The target is a bacterial VRR-NUC domain-containing protein.

Target sequence: MGIKKQPEYELQKAICRYLDVQYPRAIYLSDTVASVKLKIPQQMRNKAIQKSGVKIPDLLILEPRGAFSGLFIELKVDTPFKKNGELKAGDHLAGQMQTIKDLKQRGYYSCFSWGFEMTRTLIDRYFALADKN

Starting antibody Fv, with VH and VL each numbered sequentially: VH: DVQLQESGPSLVKPSQTLSLTCSVTGDSISKRASSWIRKFPGNRLEYMGYVRPDGSTYYNPSLKSRISITRDTSKNQYYLDLNSVTTEDTATYYCANNFGEYWGQGTLVTVSA VL: DIVLTQSPATLSVTPGNSVSLSCRASQSVQDFLHWYQQKSHESPRLLIKAASIRASGIPSRFSGSGSGTDFTLSINSVETEDFGMYFCQQDIMLQVTFGGGTKLEIK

The predicted pose of the binder on its target:
Amino acid sequence: MGIKKQPEYELQKAICRYLDVQYPRAIYLSDTVASVKLKIPQQMRNKAIQKSGVKIPDLLILEPRGAFSGLFIELKVDTPFKKNGELKAGDHLAGQMQTIKDLKQRGYYSCFSWGFEMTRTLIDRYFALADKN
Amino acid sequence: DVQLQESGPSLVKPSQTLSLTCSVTGDSISKRASSWIRKFPGNRLEYMGYVRPDGSTYYNPSLKSRISITRDTSKNQYYLDLNSVTTEDTATYYCANNFGEYWGQGTLVTVSA
Amino acid sequence: DIVLTQSPATLSVTPGNSVSLSCRASQSVQDFLHWYQQKSHESPRLLIKAASIRASGIPSRFSGSGSGTDFTLSINSVETEDFGMYFCQQDIMLQVTFGGGTKLEIK
């Protein structure tokens, strides 16, 4: 039970710390196993309690703001886009993009975000949607 | 309503520091990002930087170490310092909150000998 | 650096007609593209945030669309108060840049 990839975990940890400090009343869920190498039986148990074919984003901020029921962020260390603006190749990224689109249609604000500063800015903007409430 | 108002000198000599104040009413600067943006002659806009609610800053790399954005949350004011100005820094300077949701009226600063 | 190219540079329109203004990014900015209006002797006003979300108080005749690299601001049935400059802005990865603007003028 160890943390295999430090950059992804450190990003996720830093974002959660930012939420705790800056938005102490916000309720969020962060993927608890993203950076943990699971044994095959544990992988199978996790898969059995997840919706097949849906790639839920790493960070779910469960706070309604403006017209949105929540902010669902797929965290990346580096951009998932090519210089020409197209999504990089791979079934995993394509599945994540499709899930983001599905979430947007259901009234969530959802997107990719890469790096701490981009993600922090996104969070700040989302919470600003509720100023007139 | 949120209102922002820039204040400071309208004329600054080359090599001096341009110092501006943004006074904010109707919202707390400790809750929102506080930005500086300038518009050059010819209608080109440049985003200079901002200070976040937690006090951290972002600066446009084109301004390197010449720029400083600070704040006084007890006065609900934030500040722009731009060091070592040249005539190319002549512009209308705007403060803006929340990444550009509301803007001040702008203040023209001319850099001239 | 991410370059935003707005077209056309000037758009002449008779009030009542509809127009579309284009902003193209040199690389993907996802939905982190915002639209501002600036009338003569006024400060910029935020129209559209995050590509498609109208800012508070913005009339429904303004709408935004697009994602990635190609974005459009649409004005349905232009009114006389709509004439002025329109800017797009991106702020992905904190490298904030503006487009060069489109001037909307009376035909």
């Amino acid at each position: 039970m160890g943390i295999k990839k430090q950059p992804e975990y450190e990003l996720q940890k830093a974002i959660c710390r930012y939420l705790d400090v800056q938005y102490p009343r916000a309720i969020y869920l962060s993927d608890t196993v993203a950076s943990v190498k699971l044994k095959i039986p544990q992988q199978m148990r996790n898969k059995a309690i997840q919706k097949s074919g849906v790639k839920i984003p790493d960070l779910l901020i469960l706070e309604p703001r403006g017209a949105f029921s929540g902010l669902f962020i797929e965290l990346k260390v580096d951009t998932p886009f090519k210089k020409n603006g197209e999504l990089k190749a791979g079934d995993h990224l394509a599945g994540q993009m499709q899930t983001i689109k599905d979430l947007k249609q259901r009234g969530y604000y959802s997107c990719f975000s890469w790096g701490f500063e981009m993600t922090r800015t996104l969070i700040d903007r989302y919470f600003a949607l509720a100023d007139k409430n | 309503d949120v209102q922002l108002q820039e204040s400071g000198p309208s004329l600054v000599k080359p090599s001096q520091t341009l110092s501006l104040t943004c006074s904010v009413t109707g919202d707390s600067i400790s809750k929102r990002a506080s930005s500086w943006i300038r518009k050059f002659p010819g209608n080109r806009l440049e985003y200079m930087g901002y200070v976040r609610p937690d006090g951290s800053t972002y600066y446009n790399p084109s301004l390197k170490s010449r720029i400083s954005i600070t704040r006084d949350t007890s006065k609900n004011q934030y500040y722009l310092d731009l060091n070592s100005v040249t005539t190319e820094d002549t512009a209308t300077y705007y403060c803006a909150n929340n990444f550009g949701e509301y803007w001040g009226q702008g203040t023209l600063v001319t850099v001239s000998a | 650096d991410i370059v935003l190219t707005q077209s056309p540079a000037t758009l002449s329109v008779t009030p009542g007609n509809s127009v579309s203004l284009s902003c193209r990014a040199s690389q993907s900015v996802q939905d982190f593209l915002h639209w501002y209006q600036q009338k003569s002797h006024e400060s910029p006003r935020l129209l559209i945030k995050a590509a498609s979300i109208r800012a508070s108080g913005i009339p429904s005749r303004f709408s935004g669309s697009g994602s990635g690299t190609d974005f459009t601001l649409s004005i349905n049935s232009v009114e006389t108060e709509d004439f002025g400059m329109y800017f797009c802005q991106q702020d992905i990865m904190l490298q904030v840049t503006f487009g060069g603007g489109t001037k909307l003028e009376i035909k």

All structures and binding outcomes here are computed, and none has been measured in an experiment.

Trial 1 makes the mutation VH F99N in CDR-H3. The starting design, which is the first reference, has no reliable modelled position on the target, so F99 has no contacts to report. The mutation is disfavored by the calculation. Exchanging the aromatic ring for a small amide leaves the placement uncertain, and there is no interface from which to read a reason. The starting design remains the reference.

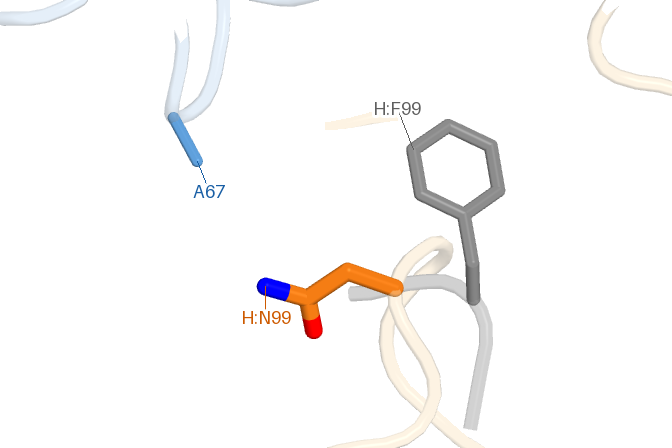
VH F99N near target A67, with the old binder laid onto the new pose; close-ups show the old side chain in gray, the new one in orange and target residues in blue. In every panel, a dashed line is a polar contact in that particular model; the text counts only contacts that most of the models share.

Trial 2 combines VL D91S, M93G and L94V in CDR-L3, again at positions with no assignable contacts. This variant is a better predicted binder and becomes the reference. The Fv now settles against a target helix, where VL S91 hydrogen bonds to target R125, VL G93 brushes target M118 and T121, and VL V94 packs against target E117. All three new residues are smaller than the old ones, which may let the loop approach the helix, although their separate contributions are unknown.

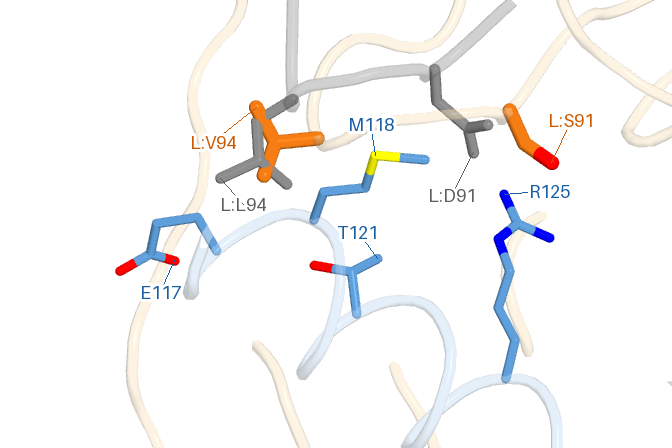
VL D91S and L94V with target E117, M118, T121 and R125.

Trial 3 tests VL Q30M in CDR-L1. Q30 lies against target F81, C111 and F112 and hydrogen bonds to the backbone of F112, which is part of a strand. The mutation is predicted to be severely damaging, and the reference stays. With M30, the model can no longer place the Fv with confidence. Methionine has a similar reach to glutamine but lacks its amide, so the likely cause is the missing hydrogen bond. Even among hydrophobic side chains, an exposed backbone needs a polar partner.

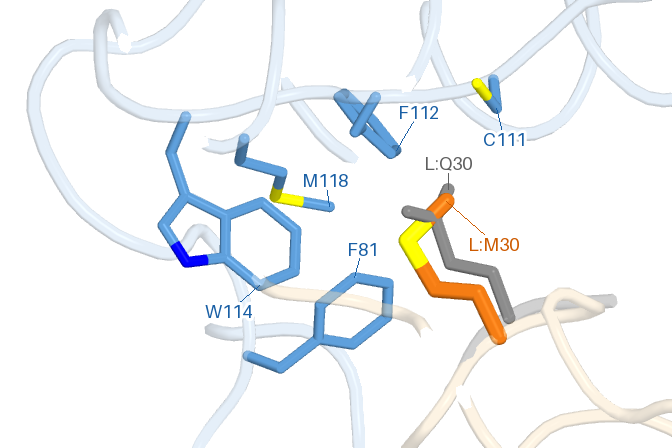
VL Q30M with target F81, C111, F112, W114 and M118.

Trial 4 pairs VH Y50K with R52N in CDR-H2. Y50 only grazes target T121, while R52 forms a salt bridge with target E117 and rests against target R120 despite their like charges. The pair is expected to reduce affinity and is dropped. No dependable binding arrangement remains. Asparagine can supply neither the charge nor the reach of the salt bridge, and lysine brings a positive charge toward an arginine-bearing helix. Either could contribute.

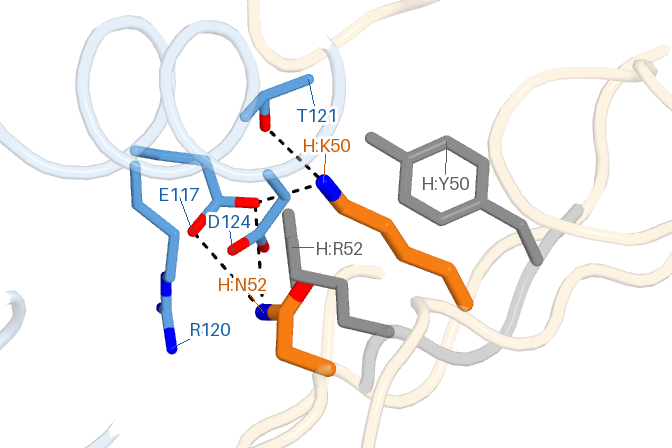
VH R52N and Y50K with target E117, R120, T121 and D124.

Trial 5 introduces VL S28D and G93R. In CDR-L1, S28 sits against target loop residues F81 and G85, while G93 lightly contacts target M118 and T121. The calculation strongly disfavors the combination, so the reference is kept. The position of the Fv again becomes uncertain. Both mutations put a larger, charged residue where a small one approaches the target, so crowding or poor solvation of a charge is plausible at either site.

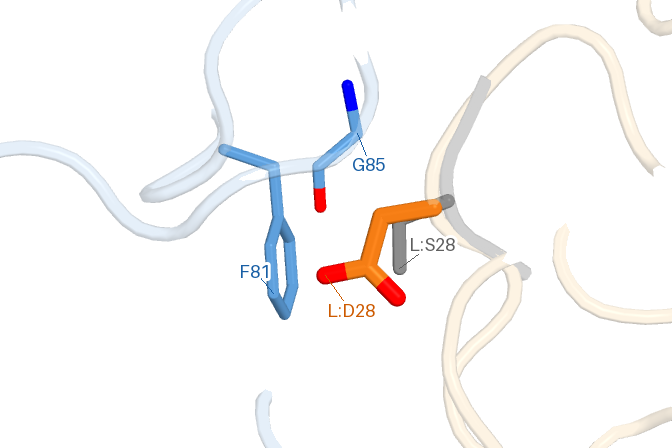
VL S28D with target F81 and G85, the variant laid onto the earlier design's pose.

Trial 6 makes VH D54V and VL S91F. D54, in CDR-H2, has a salt bridge to target R120, and S91 has its hydrogen bond to target R125. Together the mutations are predicted to be tolerated, with essentially no change, and are not carried forward. VH V54 packs against target Q22 instead, while VL F91 lies along R125 and hydrogen bonds to it through its own backbone. The added packing may offset the lost salt bridge, but two neutral changes would give the same result.

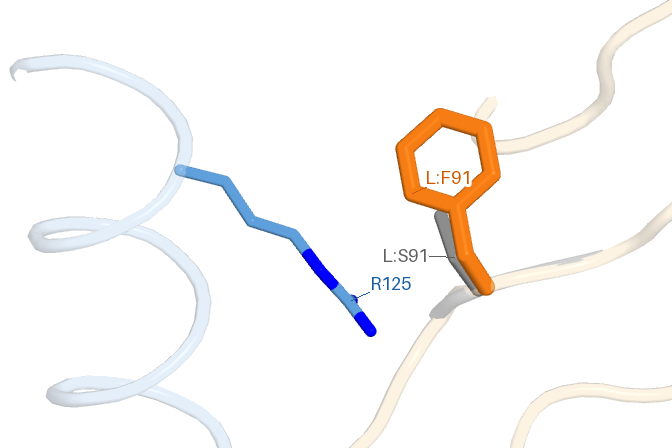
VL S91F with target R125.

Trial 7 combines VH K31R in CDR-H1 with VH N98D in CDR-H3. K31 has no persistent contact with the target, and N98 rests against target A128. The pair is predicted to be advantageous and enters the reference. R31 just reaches target F127 and A128, while D98 packs against target R125 and forms a salt bridge with it. A carboxylate suits that arginine and offers the more obvious explanation, though neither mutation is tested alone.

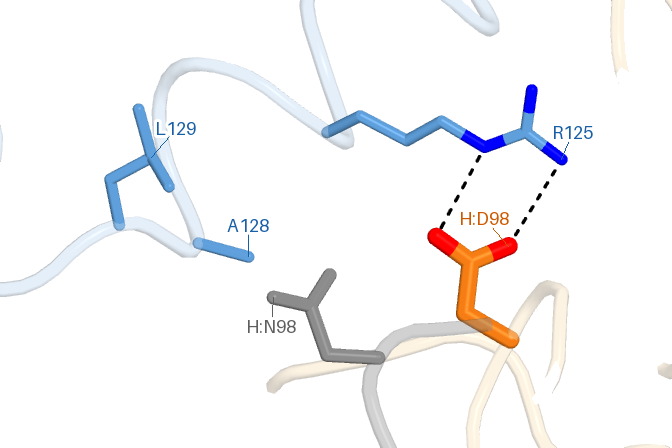
VH N98D with target R125, A128 and L129.

Trial 8 tests VH S30T, at a CDR-H1 position that makes no lasting contact with the target. Predicted affinity is about the same, and S30 is retained. T30 also stays clear of the target, so its extra methyl group presumably has nothing there to pack against or disturb.

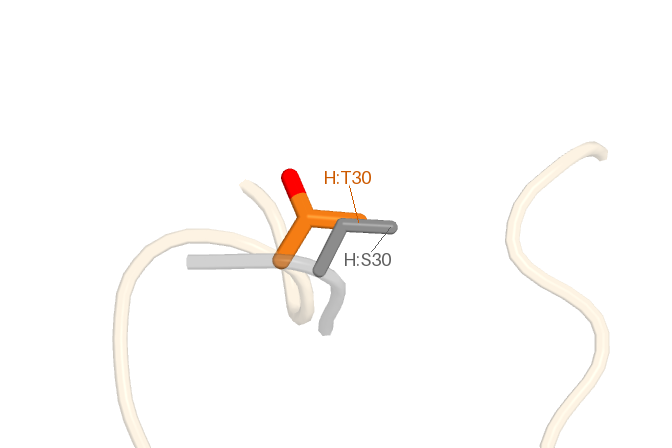
VH S30T, with no target residue close enough to be drawn.

Trial 9 returns to CDR-L1 with VL S28R, replacing the serine that lies against target F81 and G85. The variant is a much poorer predicted binder and is set aside. The model finds no convincing placement for it. This single mutation shows that position 28 is sensitive in its own right. Since the aspartate variant in trial 5 fares similarly, limited room or a poor setting for any charge is more plausible than a preference for one sign of charge.

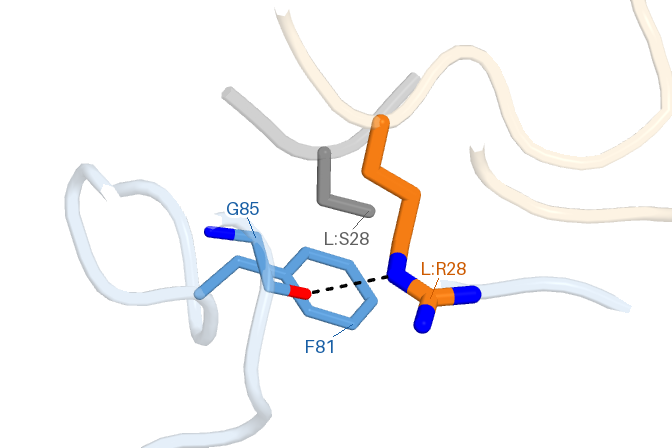
VL S28R with target F81 and G85.

Trial 10 makes VL G93F and V96Y in CDR-L3. In the current reference, G93 skims target M118, T121 and R125, and V96 has only a slight contact with R125. These mutations are expected to reduce affinity sharply, and the reference is unchanged. The Fv loses its well-defined position. The light contacts of the old residues need not imply spare room, and two aromatic rings may push the loop off the helix. Glycine also allows backbone shapes that other residues resist. Neither replacement of G93 is tested alone, however, so the case for glycine is suggestive.

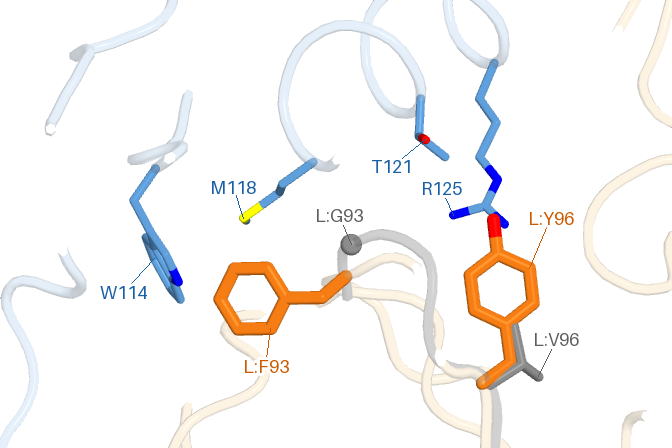
VL G93F and V96Y with target W114, M118, T121 and R125, the variant laid onto the earlier design's pose.

Trial 11 combines VH R52Y, VH F99N and VL I92V. R52 bridges to target E117 and lies beside target R120, F99 packs against target R125, and I92, in CDR-L3, packs against target W114 and M118. The set is heavily disfavored by the calculation and is not kept. VH Y52 contacts target R120, T121 and D124 and hydrogen bonds to T121, but the salt bridge is gone. VH N99 only brushes target A128 and L129, and VL V92 retains faint contacts with target M118 and R125. Loss of the E117 pairing is a plausible cause shared with trial 4, although other mutations accompany it both times.

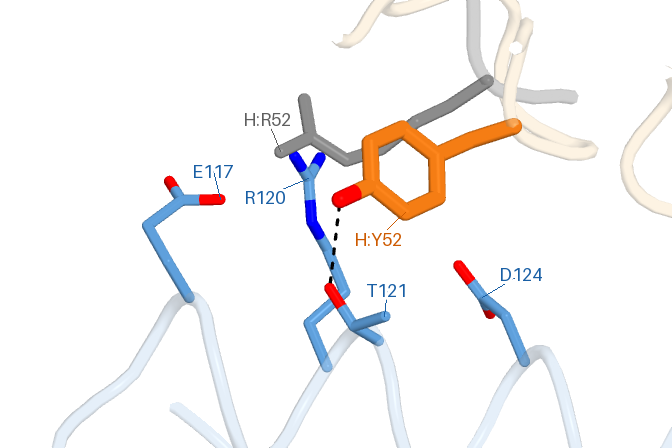
VH R52Y with target E117, R120, T121 and D124.

Trial 12 tests VH F99N alone, removing the ring that packs against target R125. The mutation is expected to enhance affinity and joins the reference. N99 hydrogen bonds to the backbone of R125. Elsewhere, VH Y50 gains a hydrogen bond to target T121 and the VL G93 backbone gains one to R125, while VH D98 loses its packing against that arginine. A small amide appears to suit the end of the helix, but only in the right setting. The same mutation is disfavored in trial 1, where the Fv has no settled position, and it lacks this hydrogen bond in trial 11. That trial's loss now points toward VH R52Y, VL I92V or their interplay with N99.

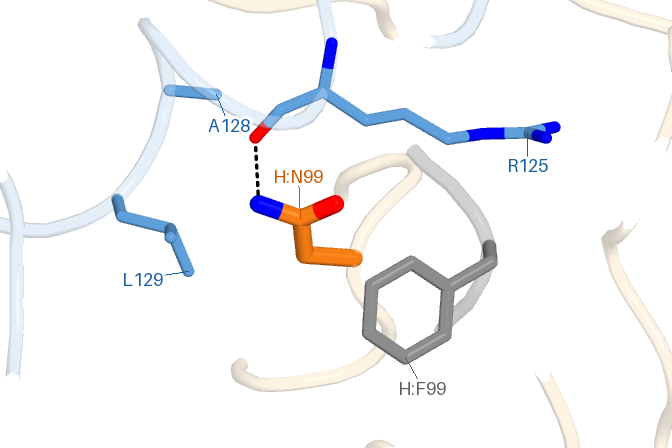
VH F99N with target R125, A128 and L129, the old binder laid onto the new pose.

Trial 13 makes VL S28W, again at the serine facing target F81 and G85. The calculation predicts a large loss of affinity, so serine stays. W28 still packs against both residues, and the hydrogen bond to target T121 passes from VH Y50 to VH R52. These contacts do not explain so large a loss. Tryptophan is uncharged, however, and the feature it shares with aspartate and arginine is being larger than serine, which suggests that size matters here.

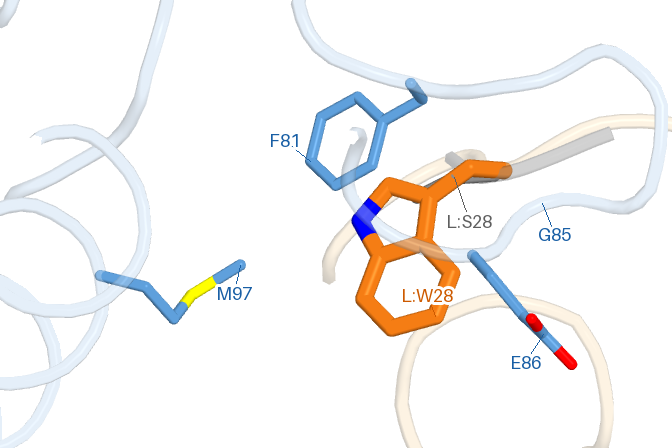
VL S28W with target F81, G85, E86 and M97.

Trial 14 pairs VH R32Y in CDR-H1 with VL I92N. R32 packs against target A128 and hydrogen bonds to its backbone, while I92 packs against target W114 and M118. The pair is favored by the calculation and becomes the reference. Y32 keeps the packing on A128 without the hydrogen bond, N92 touches W114 and M118 only lightly, and VH Y50 loses its hydrogen bond to target T121. The contacts do not account for the gain. Removing a positive charge from the vicinity of target R125 might help, but neither mutation can be credited separately.

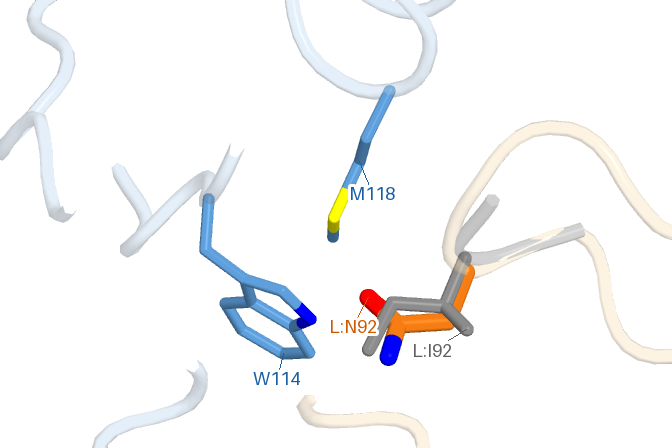
VL I92N with target W114 and M118.

The design from trial 14 is the best overall and a far better predicted binder than the start, with a confidently modelled interface. It carries VH K31R, R32Y, N98D and F99N, together with VL D91S, I92N, M93G and L94V.

Final sequence: VH: DVQLQESGPSLVKPSQTLSLTCSVTGDSISRYASSWIRKFPGNRLEYMGYVRPDGSTYYNPSLKSRISITRDTSKNQYYLDLNSVTTEDTATYYCANDNGEYWGQGTLVTVSA VL: DIVLTQSPATLSVTPGNSVSLSCRASQSVQDFLHWYQQKSHESPRLLIKAASIRASGIPSRFSGSGSGTDFTLSINSVETEDFGMYFCQQSNGVQVTFGGGTKLEIK

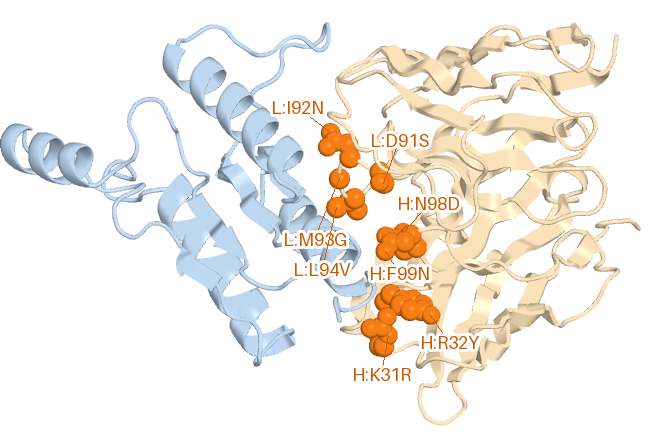
The whole final complex, with the target in pale blue, the binder in pale orange and the side chains that differ from the start as orange spheres.

Against this target, the predictions favor a binder that meets the helix spanning target E117 to A128 with complementary charges and hydrogen bonds. Target R125 is central, pairing with acidic VH D98 and hydrogen bonding to the backbones of VL S91 and G93, while its own backbone engages the amide of VH N99. Target E117 is matched by the long, basic VH R52, with VL V94 packed alongside. Target R120 meets VH D54 and S56, although the D54 salt bridge can be lost without a net predicted cost when VL S91F accompanies the change. VH Y32 covers target A128.

On the neighboring strands and loops, the predictions favor an amide at VL 30 for the backbone of target F112 and a small residue such as serine at VL 28, against target F81 and G85. VL D31 pairs with target K104, VL F32 packs against target Y109, C111 and L122, and VL I53 contacts target F68, though these three positions are never varied. The clearest changes to avoid are a bulky residue at VL 28 and loss of the VL Q30 amide. With less certainty, because the evidence comes from combined mutations, the predictions also favor keeping arginine at VH 52 and avoiding large side chains at VL 93 and 96.